# Tuning a nanobody against YtfP

The starting design is a 123-residue nanobody that sits against strands and loops of YtfP, a gamma-glutamylcyclotransferase family protein from Escherichia coli. Every structure and change in binding described here is computed, not measured.

Target: MRIFVYGSLRHKQGNSHWMTNAQLLGDFSIDNYQLYSLGHYPGAVPGNGTVHGEVYRIDNATLAELDALRTRGGEYARQLIQTPYGSAWMYVYQRPVDGLKLIESGDWLDRDK

Starting design: QVQLQESGGGLVQAGGSLRLSCTTSGFTFTRAIHSWFRQAPGEEREFVGAINRDDGRTDYADSVKGRFTISRDNAKNTFYLQMNSLKTEDTAVYYCAAYIISYAPGRKSRFYWGQGTQVTVSS

This is the structural model for those sequences.
């Protein structure tokens, strides 16, 4: 199965250790989402923008660990998206974004620029 | 104008081989992610395989892994699907796709699709 990650799970980011057994398939960008900063990690929500990230092949054990990490308390929900690498899961932020910093580039790696 | 055109489809006996081509124009070939999809009658379009734009690594649907191979010829702006050990369940319309990532403000990343080519595998 596949996952699209756009934040701290990406290569060389703060939570990339969760992806140790994942196979990187390549980069990808999804339209009709906007990226906001939550501080140490981002949230993507539907909107008029583009979010940049990476697609990985993962196993069921990795998906279960990521679900436990990301969906606790309903902060994120995963959703199936289409990518050029096939269908992939994406964690979509579920809380209001009012007052959060918009990352205009759509790229978490550019959040401080 | 972005264009993709499949060729090489046809009728083939089970166990046979076929090579599809996707000729492209209207975009920088090496900057797109190239994929093959297929659609059998009454089914949703399904992923077959992809080749990434960075180092040319490939990935495939489990149903075709070990039998199908994607390759590309950057000089001809063309990518291919080599299909070996064909089965009747491989019968479908095959679509090539290019996904073009935009980093420019106000420009969107998007799929571009070919018109499709029929592959029919007879027993």
């Amino acid at each position: 199965m596949r996952i699209f990650v756009y934040g701290s799970l990406r290569h060389k980011q703060g939570n990339s250790h969760w992806m140790t057994n994942a196979q990187l398939l390549g980069d990808f960008s999804i339209d009709n989402y906007q990226l906001y900063s939550l501080g140490h990690y981002p949230g993507a929500v539907p909107g008029n923008g583009t979010v940049h990230g990476e697609v990985y092949r993962i196993d069921n054990a990795t998906l279960a660990e990521l679900d436990a990490l990301r969906t606790r308390g309903g902060e994120y929900a995963r959703q199936l998206i289409q990518t050029p690498y096939g269908s992939a899961w994406m964690y979509v932020y579920q809380r209001p974004v009012d007052g959060l910093k918009l990352i205009e580039s759509g790229d978490w790696l550019d959040r401080d620029k | 104008q972005v264009q993709l055109q499949e060729s090489g489809g046809g009728l083939v006996q089970a166990g046979g081989s076929l090579r599809l081509s996707c000729t492209t124009s209207g975009f920088t070939f090496t900057r797109a992610i190239h994929s093959w999809f297929r659609q059998a009658p009454g089914e949703e379009r399904e992923f077959v395989g992809a080749i990434n734009r960075d180092d040319g690594r490939t990935d495939y649907a489990d149903s075709v892994k070990g039998r199908f191979t994607i390759s590309r010829d950057n000089a001809k702006n063309t990518f291919y699907l080599q299909m070996n050990s064909l089965k009747t369940e491989d019968t479908a319309v095959y679509y090539c796709a290019a996904y073009i990532i935009s980093y420019a403000p106000g420009r969107k990343s998007r799929f571009y699709w070919g018109q499709g080519t029929q592959v029919t595998v007879s027993s």

Numbering runs sequentially along each chain, not by an antibody scheme. Binder residues I33, F47, A50, Y99 and F111 gather around the target's T83 to G86 loop. The binder's second recognition loop, CDR2, follows a target strand, hydrogen bonding to the backbone of L24 and L25, while CDR3 continues along it to D31. Salt bridges link binder R53 to target D27, and binder D59 to target R2 and R57.

Each variant is built on, and compared with, the best design so far, called the template. Mutations are always in the binder.

## D54->N, Y99->H and S102->G

With these mutations, the template is predicted to be matched as a binder of YtfP. N54 removes a negative charge near target D27, and G102 makes a backbone hydrogen bond to target S29, but H99 loses the tyrosine's bond to the S29 backbone. Gains and losses may cancel, and the starting design stays.

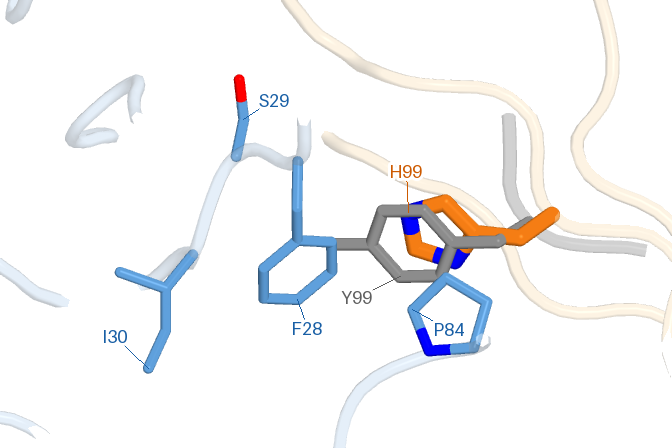
Y99->H, with the old side chain in gray, the new one in orange, and target F28, S29, I30 and P84 in blue. Each close-up shows one of several predicted models, with close polar atoms joined by dashes; some don't hold up in repeat predictions, and the text doesn't count them.

## N52->F

N52->F leaves the nanobody a far weaker predicted binder. Asparagine bonds to the backbone of target L25 and rests against target Y85. Phenylalanine cannot make that bond and may be too bulky here, though the variant has no reliable binding position to check.

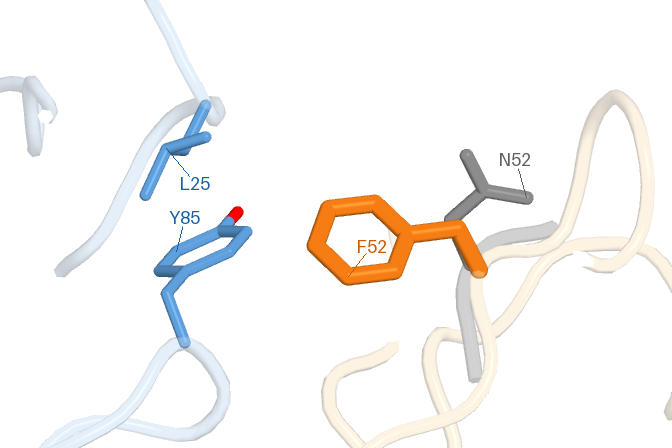
N52->F near target L25 and Y85, with the old binder overlaid on the new pose.

## S109->N

Once S109->N is made, the modelled interaction is strengthened. Serine holds target D31 through a backbone hydrogen bond. Asparagine keeps it and adds a side-chain bond and packing against D31, which plausibly outweighs the lost bond between binder Y103 and target D27. This variant becomes the template.

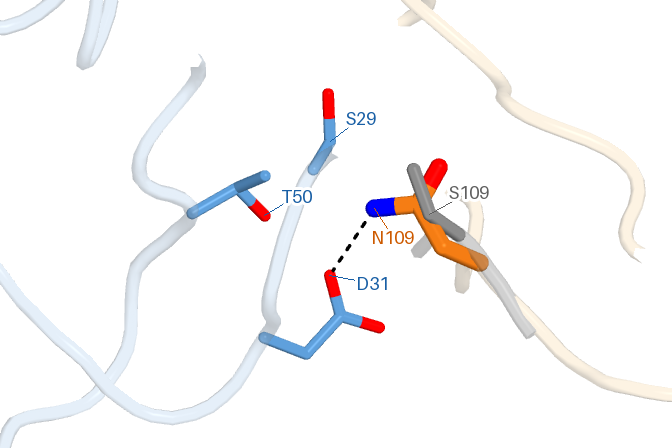
S109->N beside target S29, D31 and T50.

## R53->W, N109->S and F111->L

This variant is expected to come out far behind the template. It gives up the salt bridge to target D27, the side-chain bond to target D31 and the ring against target T83 and P84. No dependable complex emerges, and the blame cannot be divided.

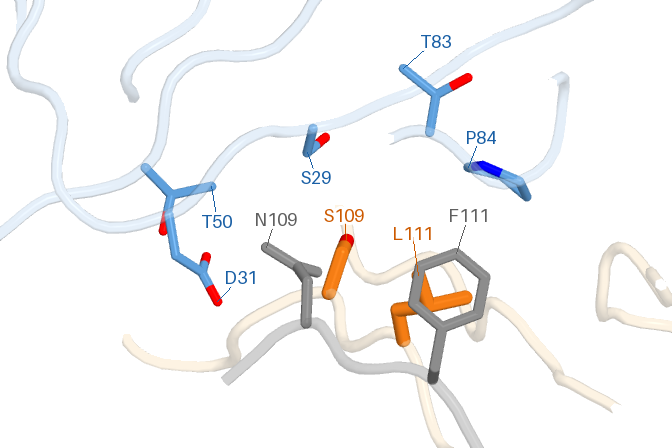
N109->S and F111->L with target S29, D31, T83 and P84.

## D59->E, Y99->Q and F111->S

If these mutations go ahead, the template remains by far the better predicted binder. E59 keeps the salt bridges to target R2 and R57. However, Q99 retains target P84 while losing F28 and S29, and S111 lets go of target T83 and P84. Binder A50 and N52 also leave target Y85, suggesting a looser hold on that whole loop.

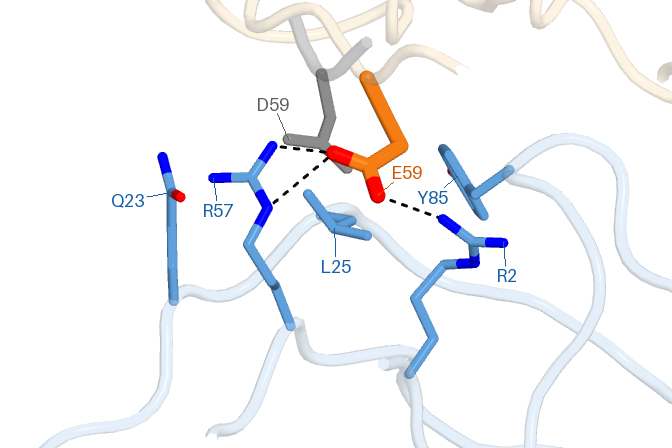
D59->E among target R2, L25 and R57.

## Y99->H

On its own, Y99->H makes the nanobody a weaker binder in the prediction. Histidine still lies against target F28 and P84 but misses the target S29 backbone, probably because it lacks the reach of tyrosine's hydroxyl. Binder S35 also loses its bond to the P84 backbone.

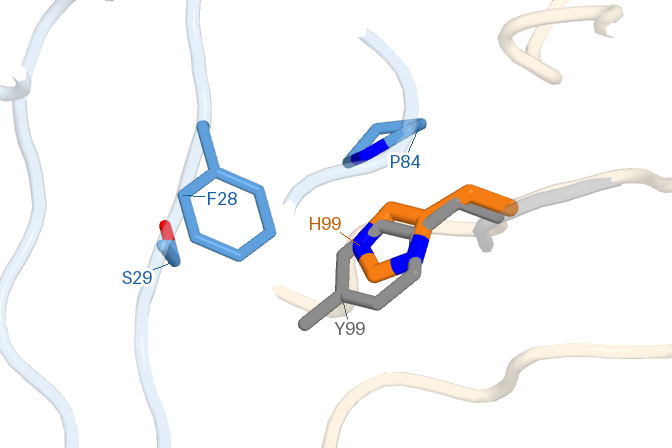
Y99->H with target F28, S29 and P84.

## I101->Y, K108->H and N109->Y

Once these mutations are made, the computed interaction is severely undermined. In the template, I101 sits against target D27 and F28, N109 bonds to target D31, and K108 only grazes the surface. The tyrosines may crowd the strand, but the new placement is too uncertain to tell.

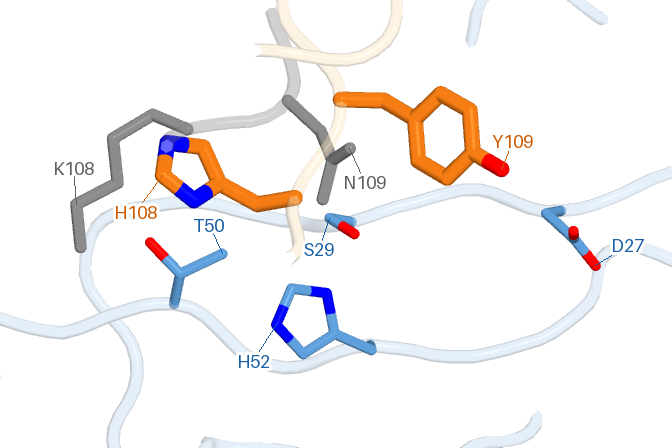
N109->Y and K108->H near target D27, S29, T50 and H52, with the old binder overlaid on the new pose.

## N52->M, Y99->V and K108->N

This combination is predicted to finish well behind the template. Methionine and valine cannot replace the side-chain bonds that N52 and Y99 make to the target backbone at L25 and S29, while K108 has little contact to lose. Those bonds are reasonable suspects, although the variant yields no trustworthy arrangement.

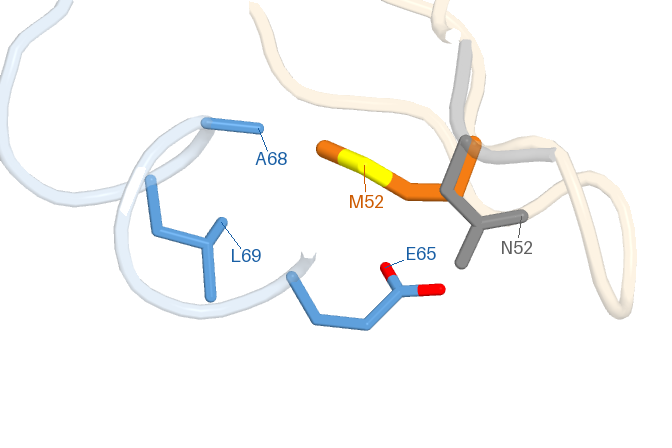
N52->M near target E65, A68 and L69, with the old binder overlaid on the new pose.

## T58->N

If T58->N goes ahead, the template is expected to be much the better binder. T58 only brushes target Q23, yet with asparagine the nanobody can no longer be placed with confidence. The contacts do not explain this result.

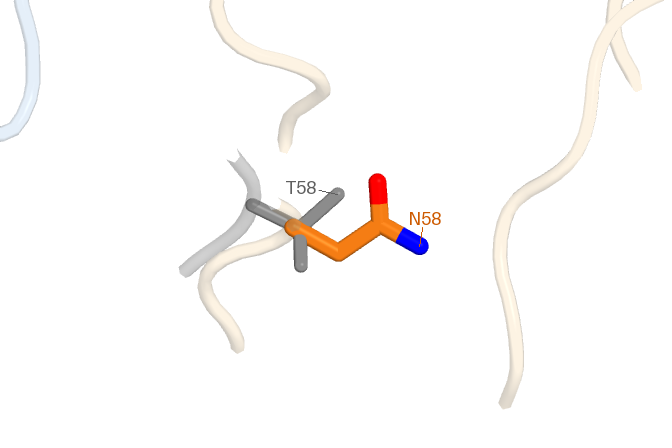
T58->N, with no target residue close enough to draw.

## D54->N

D54->N leaves the nanobody a stronger predicted binder. The aspartate has no lasting target contact in this template, whereas asparagine settles against target D27 and bonds to its backbone. A neutral amide can donate that hydrogen bond and presumably approaches the acidic residue more easily. N54 joins N109 in the template.

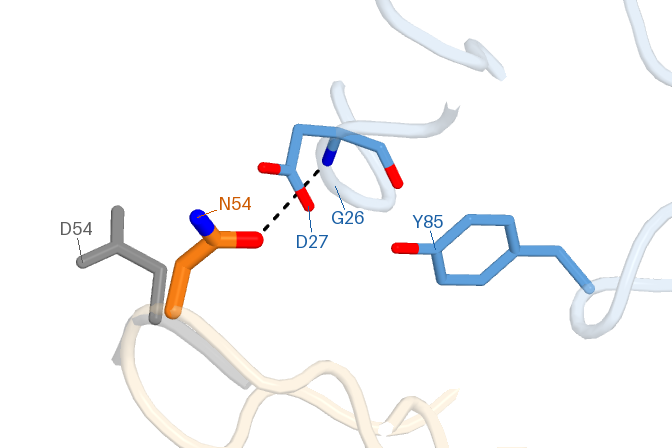
D54->N with target G26, D27 and Y85.

## K108->R

Once K108->R is made, the modelled interaction is preserved. Lysine skims target D31, and arginine merely skims D31 and N32. Neither forms a salt bridge, which may be why the swap matters little. The template keeps K108.

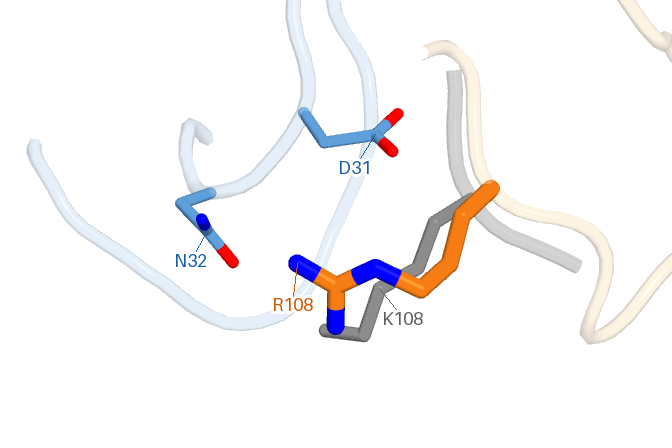
K108->R near target D31 and N32.

## P105->G, K108->R and F111->L

This variant is computed to fall far behind the template, with no well-defined binding position. P105 makes no regular target contact, but glycine could make CDR3 floppier, while leucine removes the ring against target T83 and P84. Since K108->R is tolerated alone, suspicion falls on the other mutations or the combination.

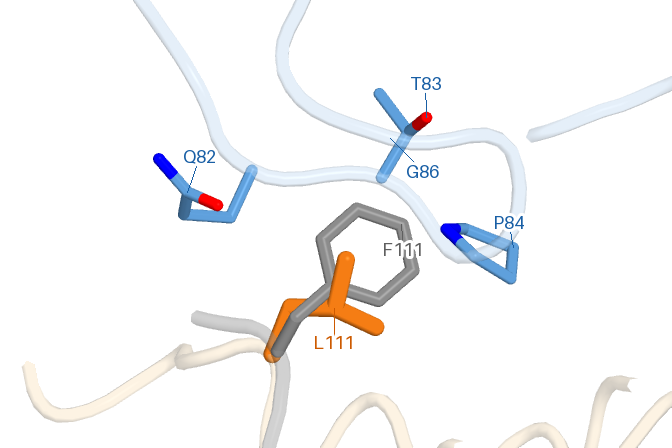
F111->L near target Q82, T83, P84 and G86, with the old binder overlaid on the new pose.

## N109->S

With serine restored, the template is matched in predicted binding. The side-chain bond to target D31 goes, the backbone bond stays, and binder I101 gains packing against target D27 and S29, perhaps in compensation. Asparagine's earlier advantage seems to depend on the surrounding sequence. The template retains N109.

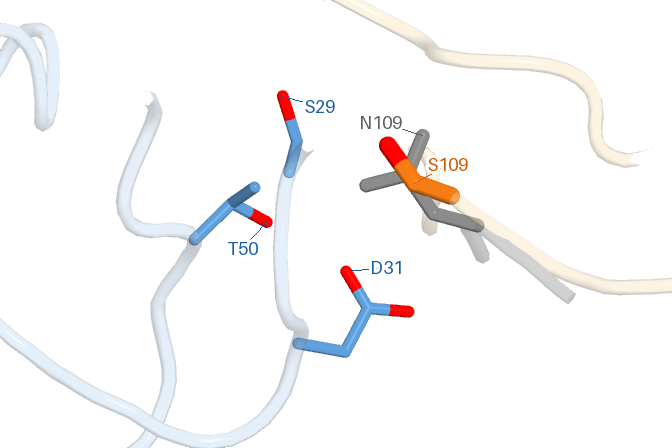
N109->S beside target S29, D31 and T50.

## F111->S

F111->S leaves an about equally good predicted binder. Serine loses the packing against target T83 and P84, while contacts shift elsewhere, with binder I101 now resting on target D27. The ring appears dispensable here, though the template keeps it.

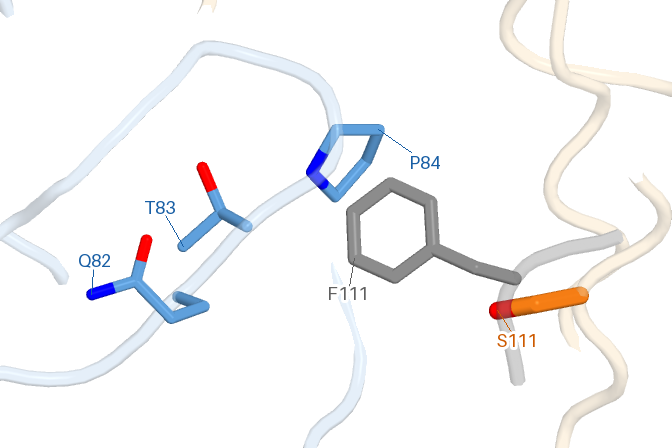
F111->S with target Q82, T83 and P84.

## R53->W, N109->S and F111->L, with N54 present

Once this trio is made on the newer template, the predicted interaction is again badly undermined, and no convincing complex forms. N109->S alone is tolerated, as is replacing F111 with serine. That points toward R53->W, which removes the salt bridge to target D27, although this mutation is never isolated.

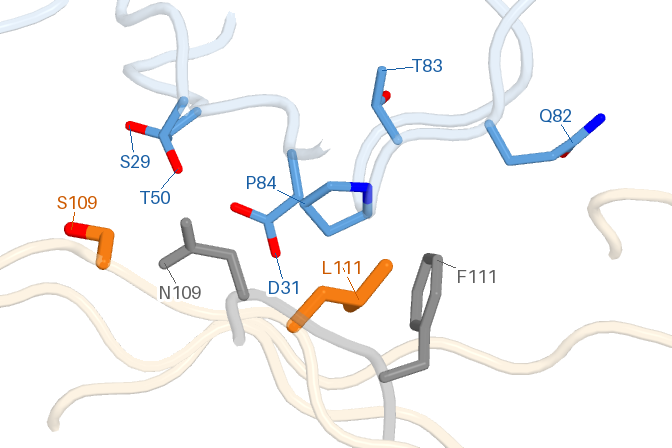
F111->L and N109->S with target S29, D31, T83 and P84.

## R31->K, I100->T and F111->W

This variant is expected to come out slightly ahead of the template. Binder positions 31 and 100 have no consistent target contact before or after. W111 covers target T83 and P84 as phenylalanine does, and binder I101 and K108 gain packing along the target strand. The larger ring may help, or CDR3 may settle differently, so no single mutation earns the credit. All three enter the template.

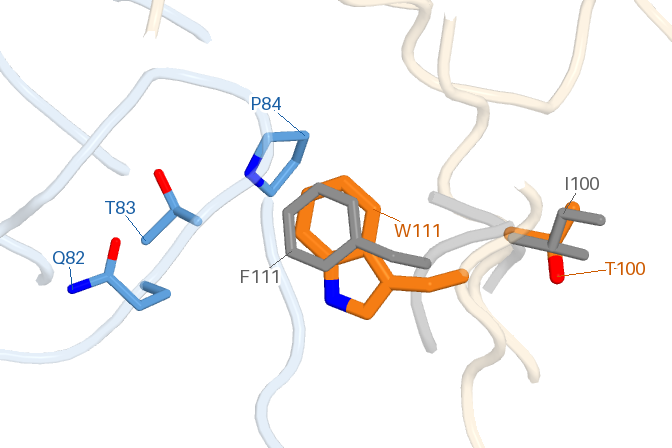
F111->W and I100->T with target Q82, T83 and P84.

## T30->S, N109->S and W111->L

If these mutations go ahead, the template is predicted to be the far better binder. Binder position 30 has no stable target contact either way. N109 by now bonds to both target S29 and D31, which serine hardly reaches, and L111 loses target T83 and P84. Loosening both parts of CDR3 together may be more than the loop can absorb.

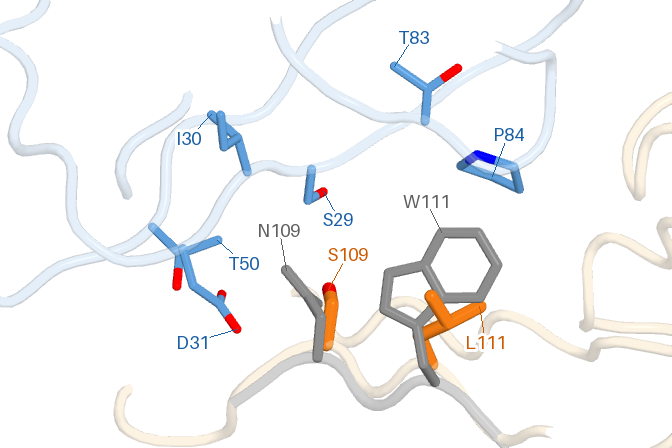
N109->S and W111->L with target S29, D31, T83 and P84.

## N109->S, with W111 present

N109->S alone leaves the nanobody about as good a binder in the model. Serine gives up the side-chain bonds to target S29 and D31 but keeps the backbone bond to D31, which may be the more important link. Binder N54 also gains a bond to target D27. The template is unchanged.

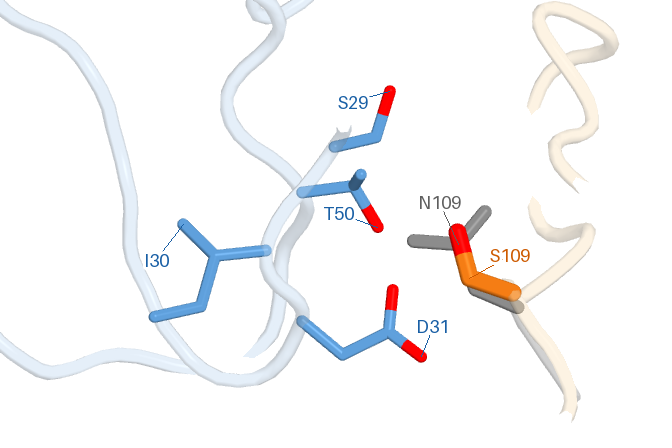
N109->S beside target S29, I30, D31 and T50.

## D59->W

Once D59->W is made, the predicted interaction is weakened. Tryptophan lies against target Q23 and L25 and bonds to the L25 backbone, but sacrifices the salt bridge to target R57. Hydrogen bonds from binder R57 to target L24 and from binder Y60 to target R57 also disappear. The added surface apparently cannot repay those losses, so D59 stays.

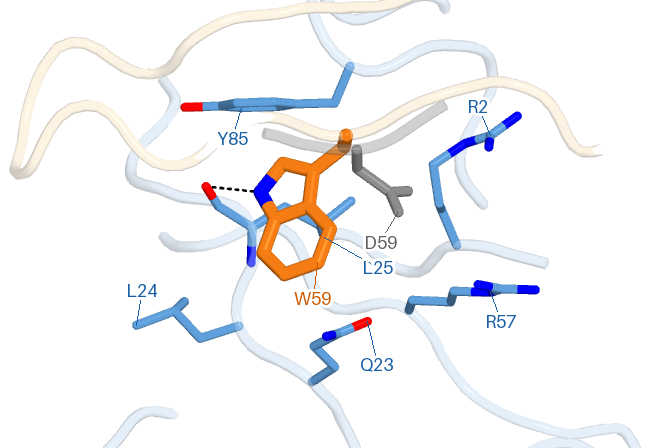
D59->W among target R2, Q23, L24, L25 and R57.

## The final design

The best design carries R31->K, D54->N, I100->T, S109->N and F111->W. It is predicted to bind far better than the start, with a confidently modelled interface.

Final design: QVQLQESGGGLVQAGGSLRLSCTTSGFTFTKAIHSWFRQAPGEEREFVGAINRNDGRTDYADSVKGRFTISRDNAKNTFYLQMNSLKTEDTAVYYCAAYTISYAPGRKNRWYWGQGTQVTVSS

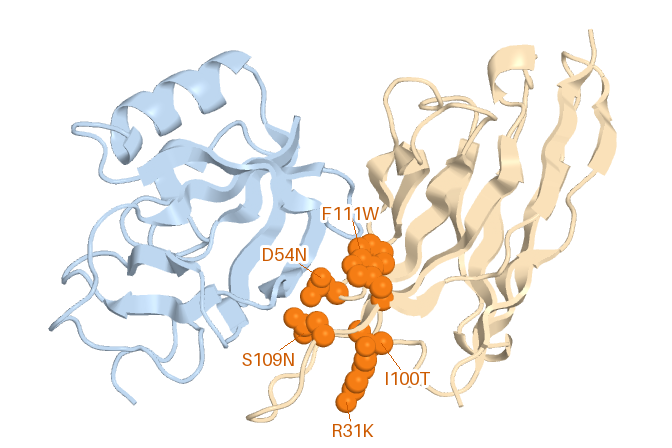
The whole final complex, with the target in pale blue, the binder in pale orange and side chains that differ from the start as orange spheres.

## What YtfP wants from a binder

The predictions favor hydrogen bonds to the target's exposed backbone from L24 to S29, supplied by binder R57, N52, N54 and Y99. Asparagine does better than phenylalanine at binder position 52, and tyrosine better than histidine at 99. Near target D27, the preferred arrangement is a positive R53 beside a neutral N54. An acidic side chain at binder position 59 suits target R57.

The target's T83 to G86 loop takes hydrophobic packing from binder I33, F47, A50, Y99 and W111, while I101 covers target F28. Near target D31, a small polar residue suits binder position 109, with asparagine equal to or better than serine.

The predictions disfavor bulky aromatics at binder positions 52 and 59, and asparagine at 58. Combinations that remove R53, put leucine at 111 or add tyrosines at 101 and 109 also fare poorly, though the individual causes remain uncertain. The clearest predicted gains come from modest polar mutations that add a hydrogen bond while keeping the main anchors in place.